# Designing a nanobody against a bacterial YtkA-like protein

The target is a bacterial YtkA-like domain-containing protein.

Target sequence: MNTLEVALERGQTAFRPGEEVRGTASWSLEEPPKAVEVRLYWHTQGKGDQDVEVVETTVLPGPGQMDRREFRFRLPEGPYSFSGKLISLLWAIEVVASPGDMAGRAGIVVSPSGREVVIGRPEGS

Starting nanobody, numbered sequentially along the chain: QVQLQESGGGLVQAGGSLRLSCAAAGRTLSNFAVGWFRQAPGKEREFVGTMIWGVGYTYYADSVKGRFIISRDNAKNTVYLQMNSLKPEDTAVYYCAATEELNFDEDDFDYWGQGTQVTVSS

Co-folded model of the target and the binder:
């Protein structure tokens, strides 16, 4: 049984651009990993091709089969978390173990208000 | 009505940089997707990149990804195209375009500027 988890400091999931996100990556794996890394990324969901951007990666040195490591990332100026009629953009932090690409994730919101931006008109013309 | 006006075109040496501007009048672009297109003589107009203004999301054609950067200035109601590491193949008339239809179909732009010439010499 393989488990991986990202836990955010104080349970905070909403952030402004430029803020620092802190947390703990933890895992318990059936076999020792060759590598474990923590990624800050965003991706789009919805119509059209999926767009993905890994903004920053932290490689965790000497990872154990069962382990817990702190991480921190400084958020860039954008893009913001948003939802629209056709596509949405979602930010997340993931811990990934290799081989096998086993992963755990925590979603976050990045925006000036701390709430995802709603775009597009609810009533069209 | 939205009226778009490009500026900042000119002659630049290969490897150089140039920044184009697209200023809007009539309505704020904050509710628009704004795109850049270009057309070289004898060729079809091609997509360069787009920005969904209010959230800062940008998407680029593969041919310019990593070299061109779209940005905005809310106070000036203006979108910029920063063009770096320019190549002779980038020579074209550059157009900005805008649409309130916030989708990624390159053909859905409703409002167009007059164009600005960019010439890259070797």
């Amino acid at each position: 049984m393989n488990t991986l988890e990202v836990a955010l400091e104080r349970g905070q999931t909403a952030f402004r651009p430029g803020e620092e996100v802190r947390g703990t990556a933890s895992w318990s794996l059936e076999e020792p990993p060759k590598a474990v890394e923590v990624r800050l990324y965003w991706h789009t969901q919805g119509k059209g091709d999926q767009d993905v951007e890994v903004v920053e990666t932290t490689v965790l040195p000497g990872p154990g089969q069962m382990d817990r490591r702190e991480f921190r990332f400084r958020l860039p100026e954008g893009p913001y978390s948003f939802s629209g009629k056709l596509i949405s953009l979602l930010w997340a932090i993931e811990v990934v173990a290799s081989p096998g690409d086993m992963a755990g994730r925590a979603g976050i919101v990045v925006s000036p208000s701390g709430r995802e931006v709603v775009i597009g008109r609810p009533e069209g013309s | 009505q939205v009226q778009l006006q490009e500026s900042g075109g000119g002659l630049v040496q290969a490897g150089g940089s140039l920044r184009l501007s697209c200023a809007a009048a009539g309505r704020t672009l904050s509710n628009f997707a704004v795109g850049w297109f270009r057309q070289a003589p004898g060729k079809e107009r091609e997509f360069v990149g787009t920005m969904i203004w209010g959230v800062g999301y940008t998407y680029y054609a593969d041919s310019v990804k990593g070299r061109f950067i779209i940005s905005r200035d809310n106070a000036k109601n203006t979108v910029y195209l920063q063009m770096n590491s320019l190549k002779p193949e980038d020579t074209a008339v550059y157009y900005c375009a805008a649409t309130e239809e916030l989708n990624f179909d390159e053909d859905d732009f409703d409002y167009w500027g007059q164009g600005t010439q960019v010439t890259v010499s070797s």

Every structure and binding effect described here is a computed prediction, not a measurement.

Trial 1. Owing to Val55Phe, the complex is predicted to weaken. In the starting design, our first reference, Val55 of the binder's CDR2 loop rests against the target's Tyr80, Phe82 and Val117, and its backbone hydrogen-bonds to the backbone of Tyr80. With phenylalanine there, the binder has no reliable placement on the target. A plausible reading is that the ring is too bulky for a spot where the two backbones come so close. Valine stays.

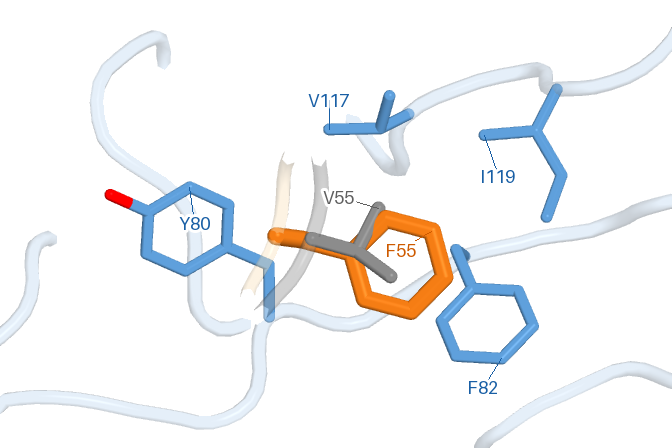
Val55Phe laid onto the starting design's pose, with the old side chain in gray, the new one in orange, and the target's Tyr80, Phe82, Val117 and Ile119 in blue. Here and below, any dashes link polar atoms that lie close in one sampled model; the text counts only contacts that most of the models share.

Trial 2. The binder bearing Gly54Glu is predicted to engage the target more tightly than the reference does. Gly54, also in CDR2, only grazes the target's Tyr80, whereas glutamate reaches over to lie against the target's Val117. No salt bridge appears, so the gain may come from the carbon stretch of the side chain covering a hydrophobic surface. Replacing glycine could also make the loop less floppy. This design becomes the reference.

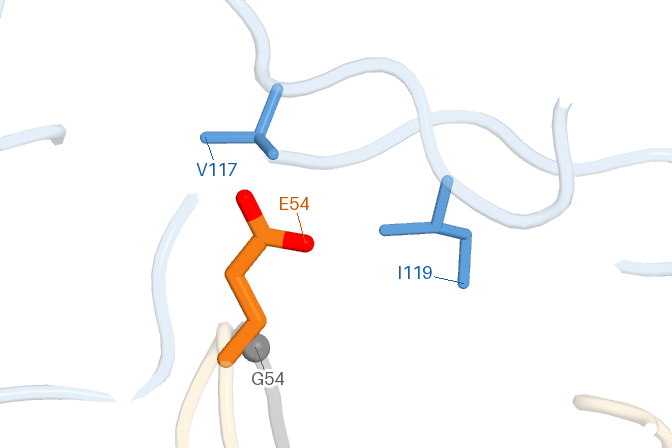
Gly54Glu, shown with the target's Val117 and Ile119.

Trial 3. With Tyr57Leu and Tyr59Lys together in CDR2, predicted affinity goes down. The binder's Tyr57 packs against the target's Trp42, Thr44, Phe82 and Leu89 and hydrogen-bonds to its Asp51. Leucine keeps three of those hydrophobic neighbors and adds Pro79, but loses Thr44 and the hydrogen bond. At binder position 59, tyrosine has no lasting contact, and lysine merely brushes the target's Asp49 and Asp51. The losses at position 57 are the likelier cause, although a paired change cannot settle that. Neither edit is kept.

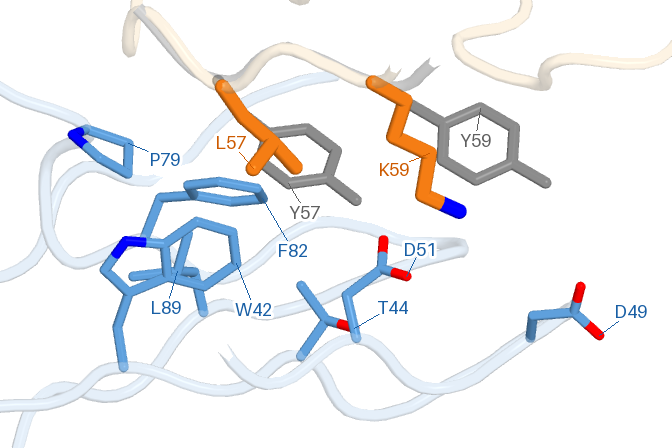
Tyr57Leu and Tyr59Lys, shown with the target's Trp42, Thr44, Asp49, Asp51, Pro79, Phe82 and Leu89.

Trial 4. Owing to Ile52Pro, the modelled complex weakens sharply. The binder's Ile52 sits early in CDR2 and leans on the target's Ile119, a simple pairing of two hydrophobic side chains. The proline variant yields no trustworthy bound structure. Proline has a shorter reach, lacks a backbone NH and restricts the chain's angles, so it may both remove that contact and distort the loop that carries Val55 and Tyr57. The reference keeps its isoleucine.

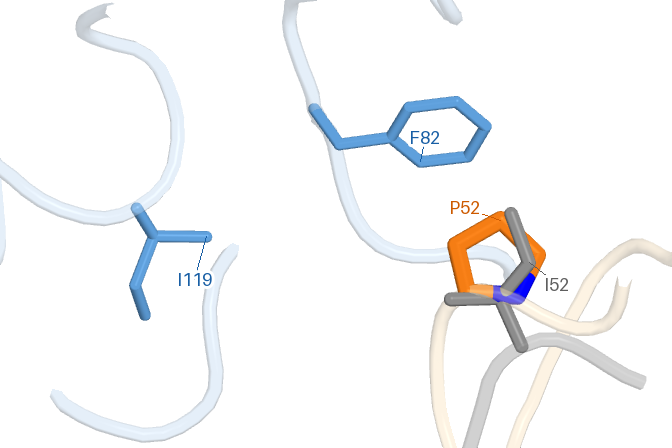
Ile52Pro, shown with the target's Phe82 and Ile119.

Trial 5. The binder bearing Val55Trp and Tyr57Phe is expected to hold the target far less tightly than the reference does. Its position on the target is too uncertain to read new contacts from. Tryptophan puts an even larger ring where phenylalanine fared poorly in trial 1, beside the target's Tyr80 and Phe82. Meanwhile, Phe57 retains the binder's aromatic ring but lacks the hydroxyl available for bonding to the target's Asp51. Either change could hurt, so we cannot tell what the hydroxyl alone is worth. Both are dropped.

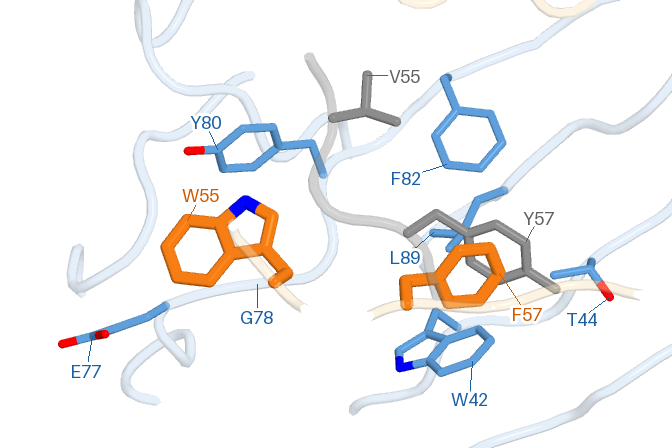
Val55Trp and Tyr57Phe, shown with target residues including Trp42, Thr44, Tyr80, Phe82 and Leu89.

Trial 6. With Tyr57Asn, predicted affinity falls steeply. This time binder position 57 changes alone, and no dependable pose emerges. Asparagine can form hydrogen bonds, but it is much shorter than tyrosine and offers little nonpolar surface to the target's Trp42, Phe82 and Leu89. The inference is that a polar group is not enough here, and that the site also wants a broad side chain to cover those residues. Tyrosine remains.

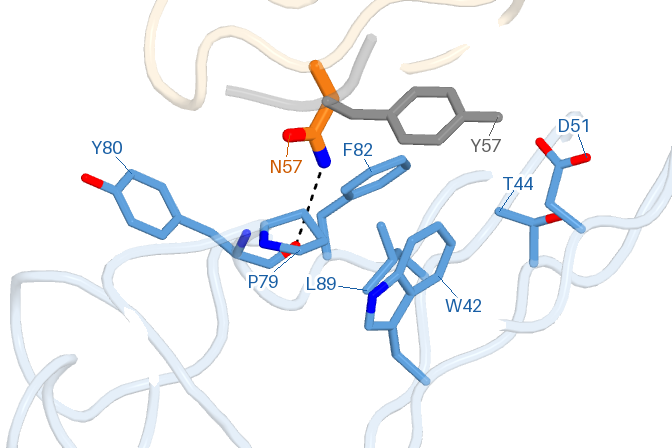
Tyr57Asn, shown with target residues including Trp42, Thr44, Asp51, Phe82 and Leu89.

Trial 7. Owing to Tyr57Arg and Leu102Phe, the complex is computed to weaken greatly. Arginine could in principle pair with the target's Asp51, but it would also bring a charge into the largely hydrophobic patch that the binder's Tyr57 covers. Leu102, in the binder's CDR3 loop, makes only glancing contact with the target's Ile119 and Gly120 in the reference. The variant has no convincing docked arrangement, so what the larger ring does there is unknown, and the loss cannot be divided between the edits. The reference is unchanged.

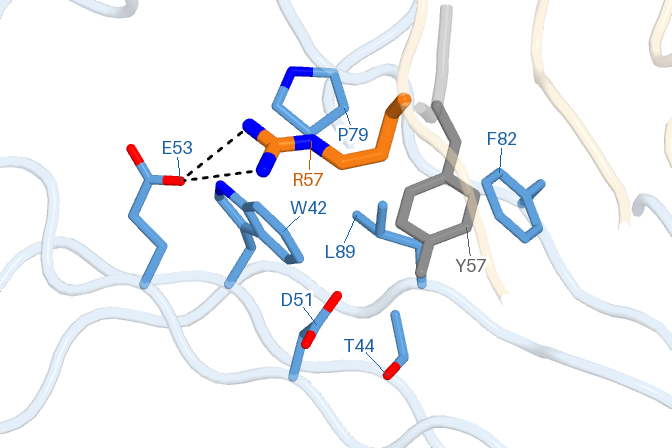
Tyr57Arg, shown with target residues including Trp42, Asp51, Glu53, Phe82 and Leu89.

Trial 8. The binder bearing Tyr57Leu and Phe104Leu is predicted to grip the target much more loosely than the reference does. Phe104, in CDR3, normally rests on the target's Ile87, so this pair strips an aromatic ring from each of two binding loops. Leu57 still allowed a defined complex in trial 3, but here none is clear. That hints that the binder's Phe104 matters, though the two variants also differ at position 59. Both rings stay.

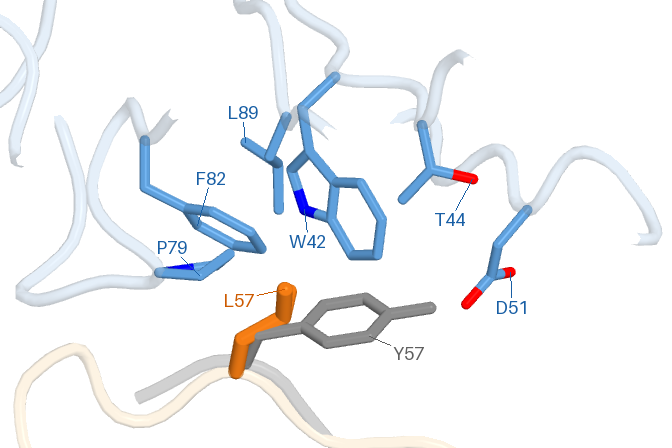
Tyr57Leu laid onto the reference's pose, with target residues including Trp42, Thr44, Asp51, Phe82 and Leu89.

Trial 9. With Val55Leu, computed affinity drops a long way. The change looks mild, since leucine is also hydrophobic and only one carbon larger, yet the binder no longer settles into a clear position. Leucine branches farther from the backbone and reaches farther out. It may crowd the target's Tyr80, Phe82 and Val117 enough to pull apart the backbone hydrogen bond that valine makes. The edit is discarded.

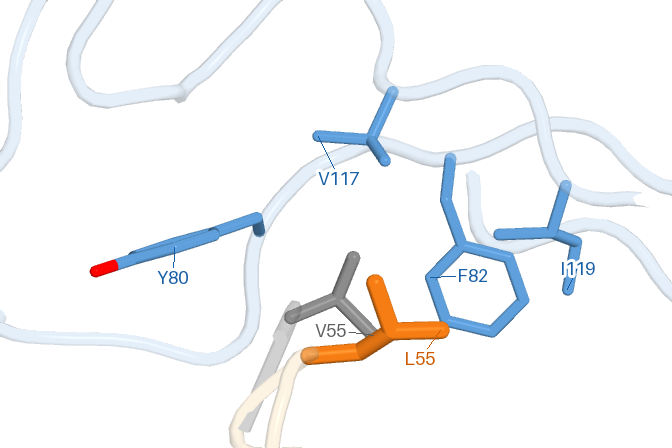
Val55Leu, shown with the target's Tyr80, Phe82, Val117 and Ile119.

Trial 10. Owing to Gly56Ile and Tyr57Arg, the predicted complex becomes far weaker. The binder's Gly56 lies between Val55 and Tyr57 and just skims the target's Pro79. Glycine permits backbone turns that a branched residue resists, so isoleucine may strain CDR2, while arginine again removes the ring that covers the target's Trp42 and Phe82. There is no reliable structure to check either idea against. Arginine has now appeared in two poor variants, though never alone, and neither edit goes forward.

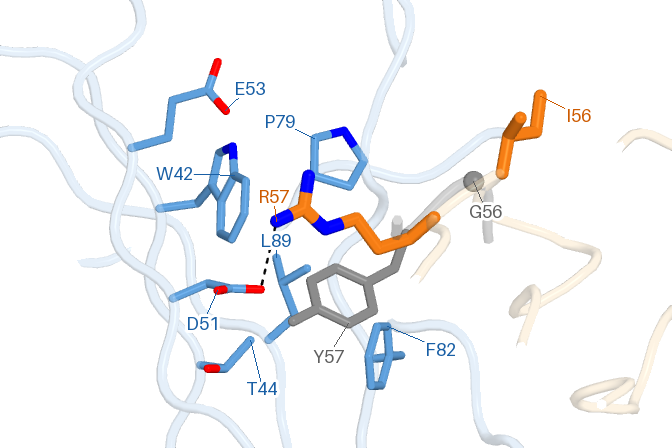
Gly56Ile and Tyr57Arg, shown with target residues including Trp42, Asp51, Pro79, Phe82 and Leu89.

Trial 11. The binder bearing Val55Ile is modelled as binding far less tightly than the reference does. Isoleucine keeps valine's branching next to the backbone and adds a single carbon, and even this leaves the binding pose unresolved. Alongside the phenylalanine and leucine results, it suggests that size is the limit. The space bounded by the target's Tyr80, Phe82 and Val117 seems to fit valine with little to spare, so the binder keeps Val55.

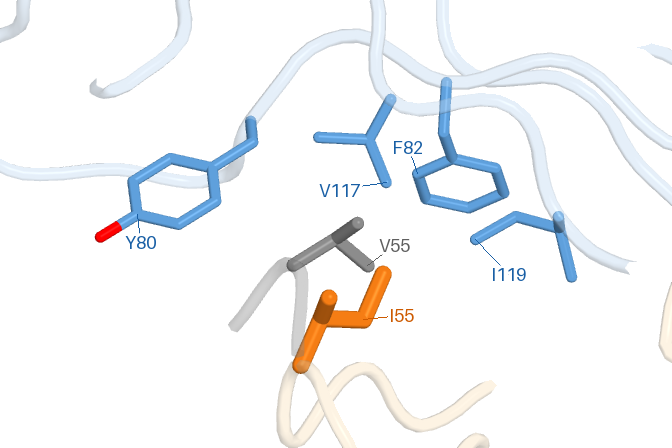
Val55Ile, shown with the target's Tyr80, Phe82, Val117 and Ile119.

Trial 12. With Tyr57Asp, expected affinity is much lower. As with asparagine, no credible bound arrangement is found. Aspartate is similarly short and would leave the target's Trp42, Phe82 and Leu89 poorly covered. It also places a negative charge near the target's Asp51, turning a hydrogen-bond partner into a likely source of repulsion. Since neutral asparagine does badly too, the missing ring may be explanation enough. The reference stands.

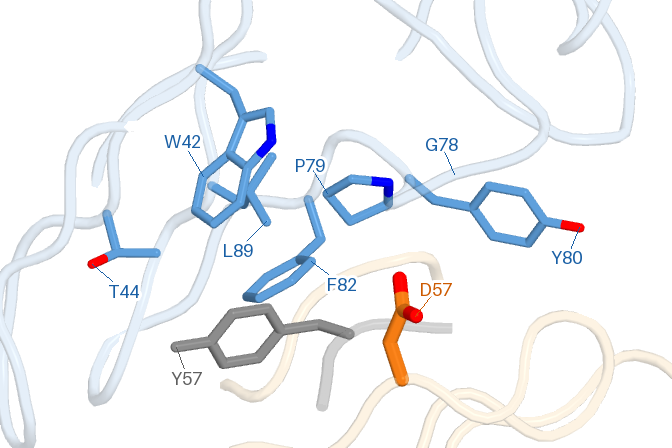
Tyr57Asp, shown with target residues including Trp42, Thr44, Tyr80, Phe82 and Leu89.

Trial 13. Owing to Leu102Asp and Asn103Asp, the complex is predicted to strengthen. Both CDR3 residues start at the fringe of the interface, with Leu102 grazing the target's Ile119 and Gly120, and Asn103 its Leu86. Asp102 instead nestles against the target's Gly84, Lys85 and Leu86 and hydrogen-bonds to the backbone of Lys85, Leu86 and Ile87. A carboxylate is well suited to accepting bonds from a run of backbone NH groups like this. Asp103 packs against the target's Leu86 and Lys47, forming a salt bridge with the lysine. CDR2 gains contacts too, as the binder's Ile52 meets the target's Phe82 and its Tyr57 presses against Asp51. The two aspartates share the credit, and both enter the reference.

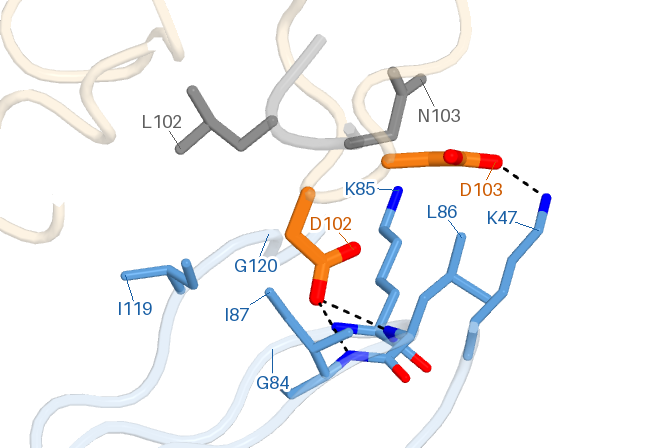
Leu102Asp and Asn103Asp, shown with target residues including Lys47, Gly84, Lys85, Leu86 and Ile87.

Trial 14. The binder bearing Tyr59Lys and Asp108Asn is computed to engage the target more tightly than the reference does. By now the binder's Tyr59 lies against the target's Asp51, and lysine turns that contact into a salt bridge. Position 108, in CDR3, has no persistent target contact before or after. The new charge pair is the natural explanation, though an indirect effect of Asn108 cannot be excluded. Lys59 was also part of the weaker design in trial 3, but there it accompanied the loss of Tyr57 and hardly reached Asp51. An edit's value can depend on its surroundings. Both changes are carried forward.

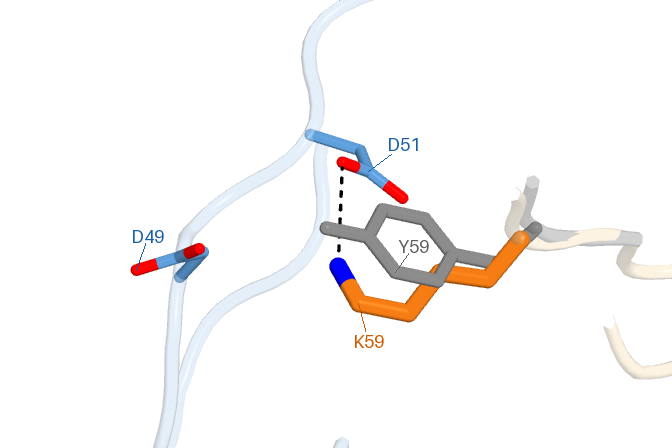
Tyr59Lys, shown with the target's Asp49 and Asp51.

Trial 15. With Ile52Tyr, predicted affinity goes down heavily. Tyrosine touches the same target residues as isoleucine, Phe82 and Ile119, so the local contacts do not explain the drop. The visible loss is elsewhere, as the binder's Phe104 no longer packs against the target's Ile87. Perhaps the larger ring shifts how the binder sits and so disturbs CDR3. Together with the proline result, this suggests that position 52 is particular about shape. Isoleucine is retained.

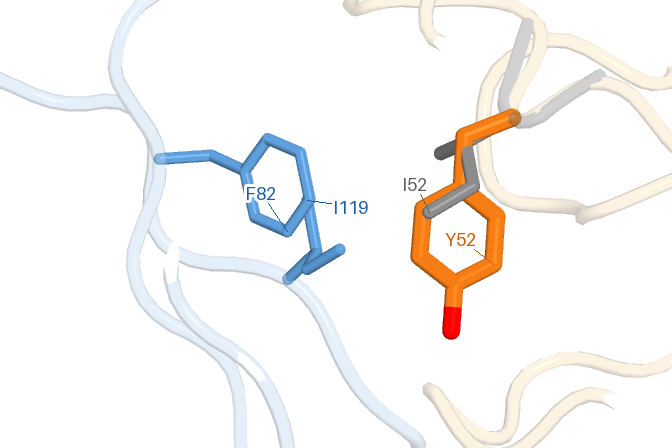
Ile52Tyr, shown with the target's Phe82 and Ile119.

Trial 16. Following Lys59Arg, the modelled complex stays about as strong as before. Arginine preserves the salt bridge to the target's Asp51 and adds a hydrogen bond to the backbone of its Asp49. The extra bond brings no clear gain, possibly because polar bonds at a loop's surface must compete with water. Either positive side chain appears to serve, and the reference keeps lysine.

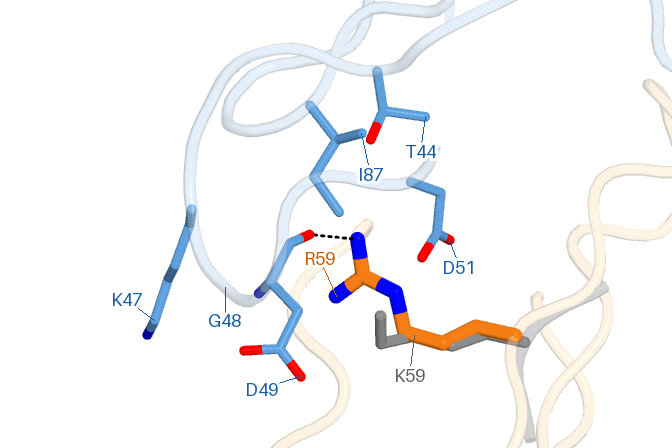
Lys59Arg, shown with target residues including Lys47, Gly48, Asp49 and Asp51.

The best design overall is the one from trial 14, carrying Gly54Glu, Tyr59Lys, Leu102Asp, Asn103Asp and Asp108Asn. It is predicted to bind far better than the starting nanobody, and its interface is modelled with confidence.

Final sequence: QVQLQESGGGLVQAGGSLRLSCAAAGRTLSNFAVGWFRQAPGKEREFVGTMIWEVGYTKYADSVKGRFIISRDNAKNTVYLQMNSLKPEDTAVYYCAATEEDDFDEDNFDYWGQGTQVTVSS

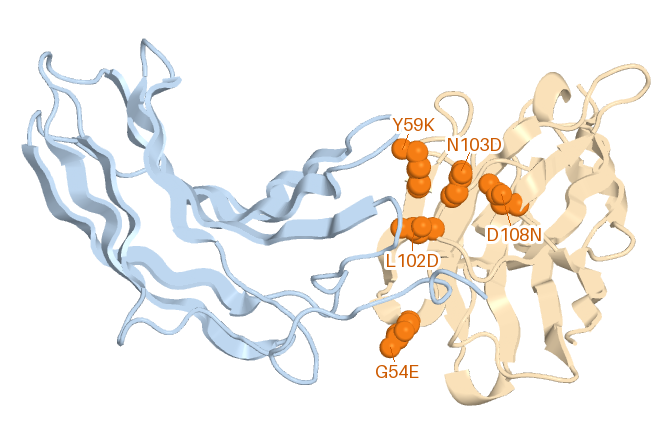
The whole final complex, with the target in pale blue, the binder in pale orange, and the side chains that differ from the start as orange spheres.

So what does this target want? In CDR2, the predictions favor tyrosine at binder position 57, covering the target's Trp42, Thr44, Phe82 and Leu89 while hydrogen-bonding to Asp51. They favor a compact valine at 55, backbone to backbone with the target's Tyr80, and isoleucine at 52, against its Phe82 and Ile119. Around that core, glutamate at binder position 54 adds packing on the target's Val117, and lysine or arginine at 59 pairs with its Asp51.

In CDR3, the predictions favor aspartates at 102 and 103, tested only as a pair. The binder's Asp102 bonds to the target backbone from Lys85 to Ile87. Its Asp103 rests on the target's Leu86, though the salt bridge to Lys47 is absent from the final model. Phenylalanine at 104, against the target's Ile87, also looks worth keeping.

The changes the predictions disfavor are anything larger than valine at binder position 55, proline or tyrosine at 52, and short polar residues at 57, where every variant lacking tyrosine fared worse. The predicted gains come from leaving that snug hydrophobic core alone and giving the loosely engaged residues around it a partner on the target.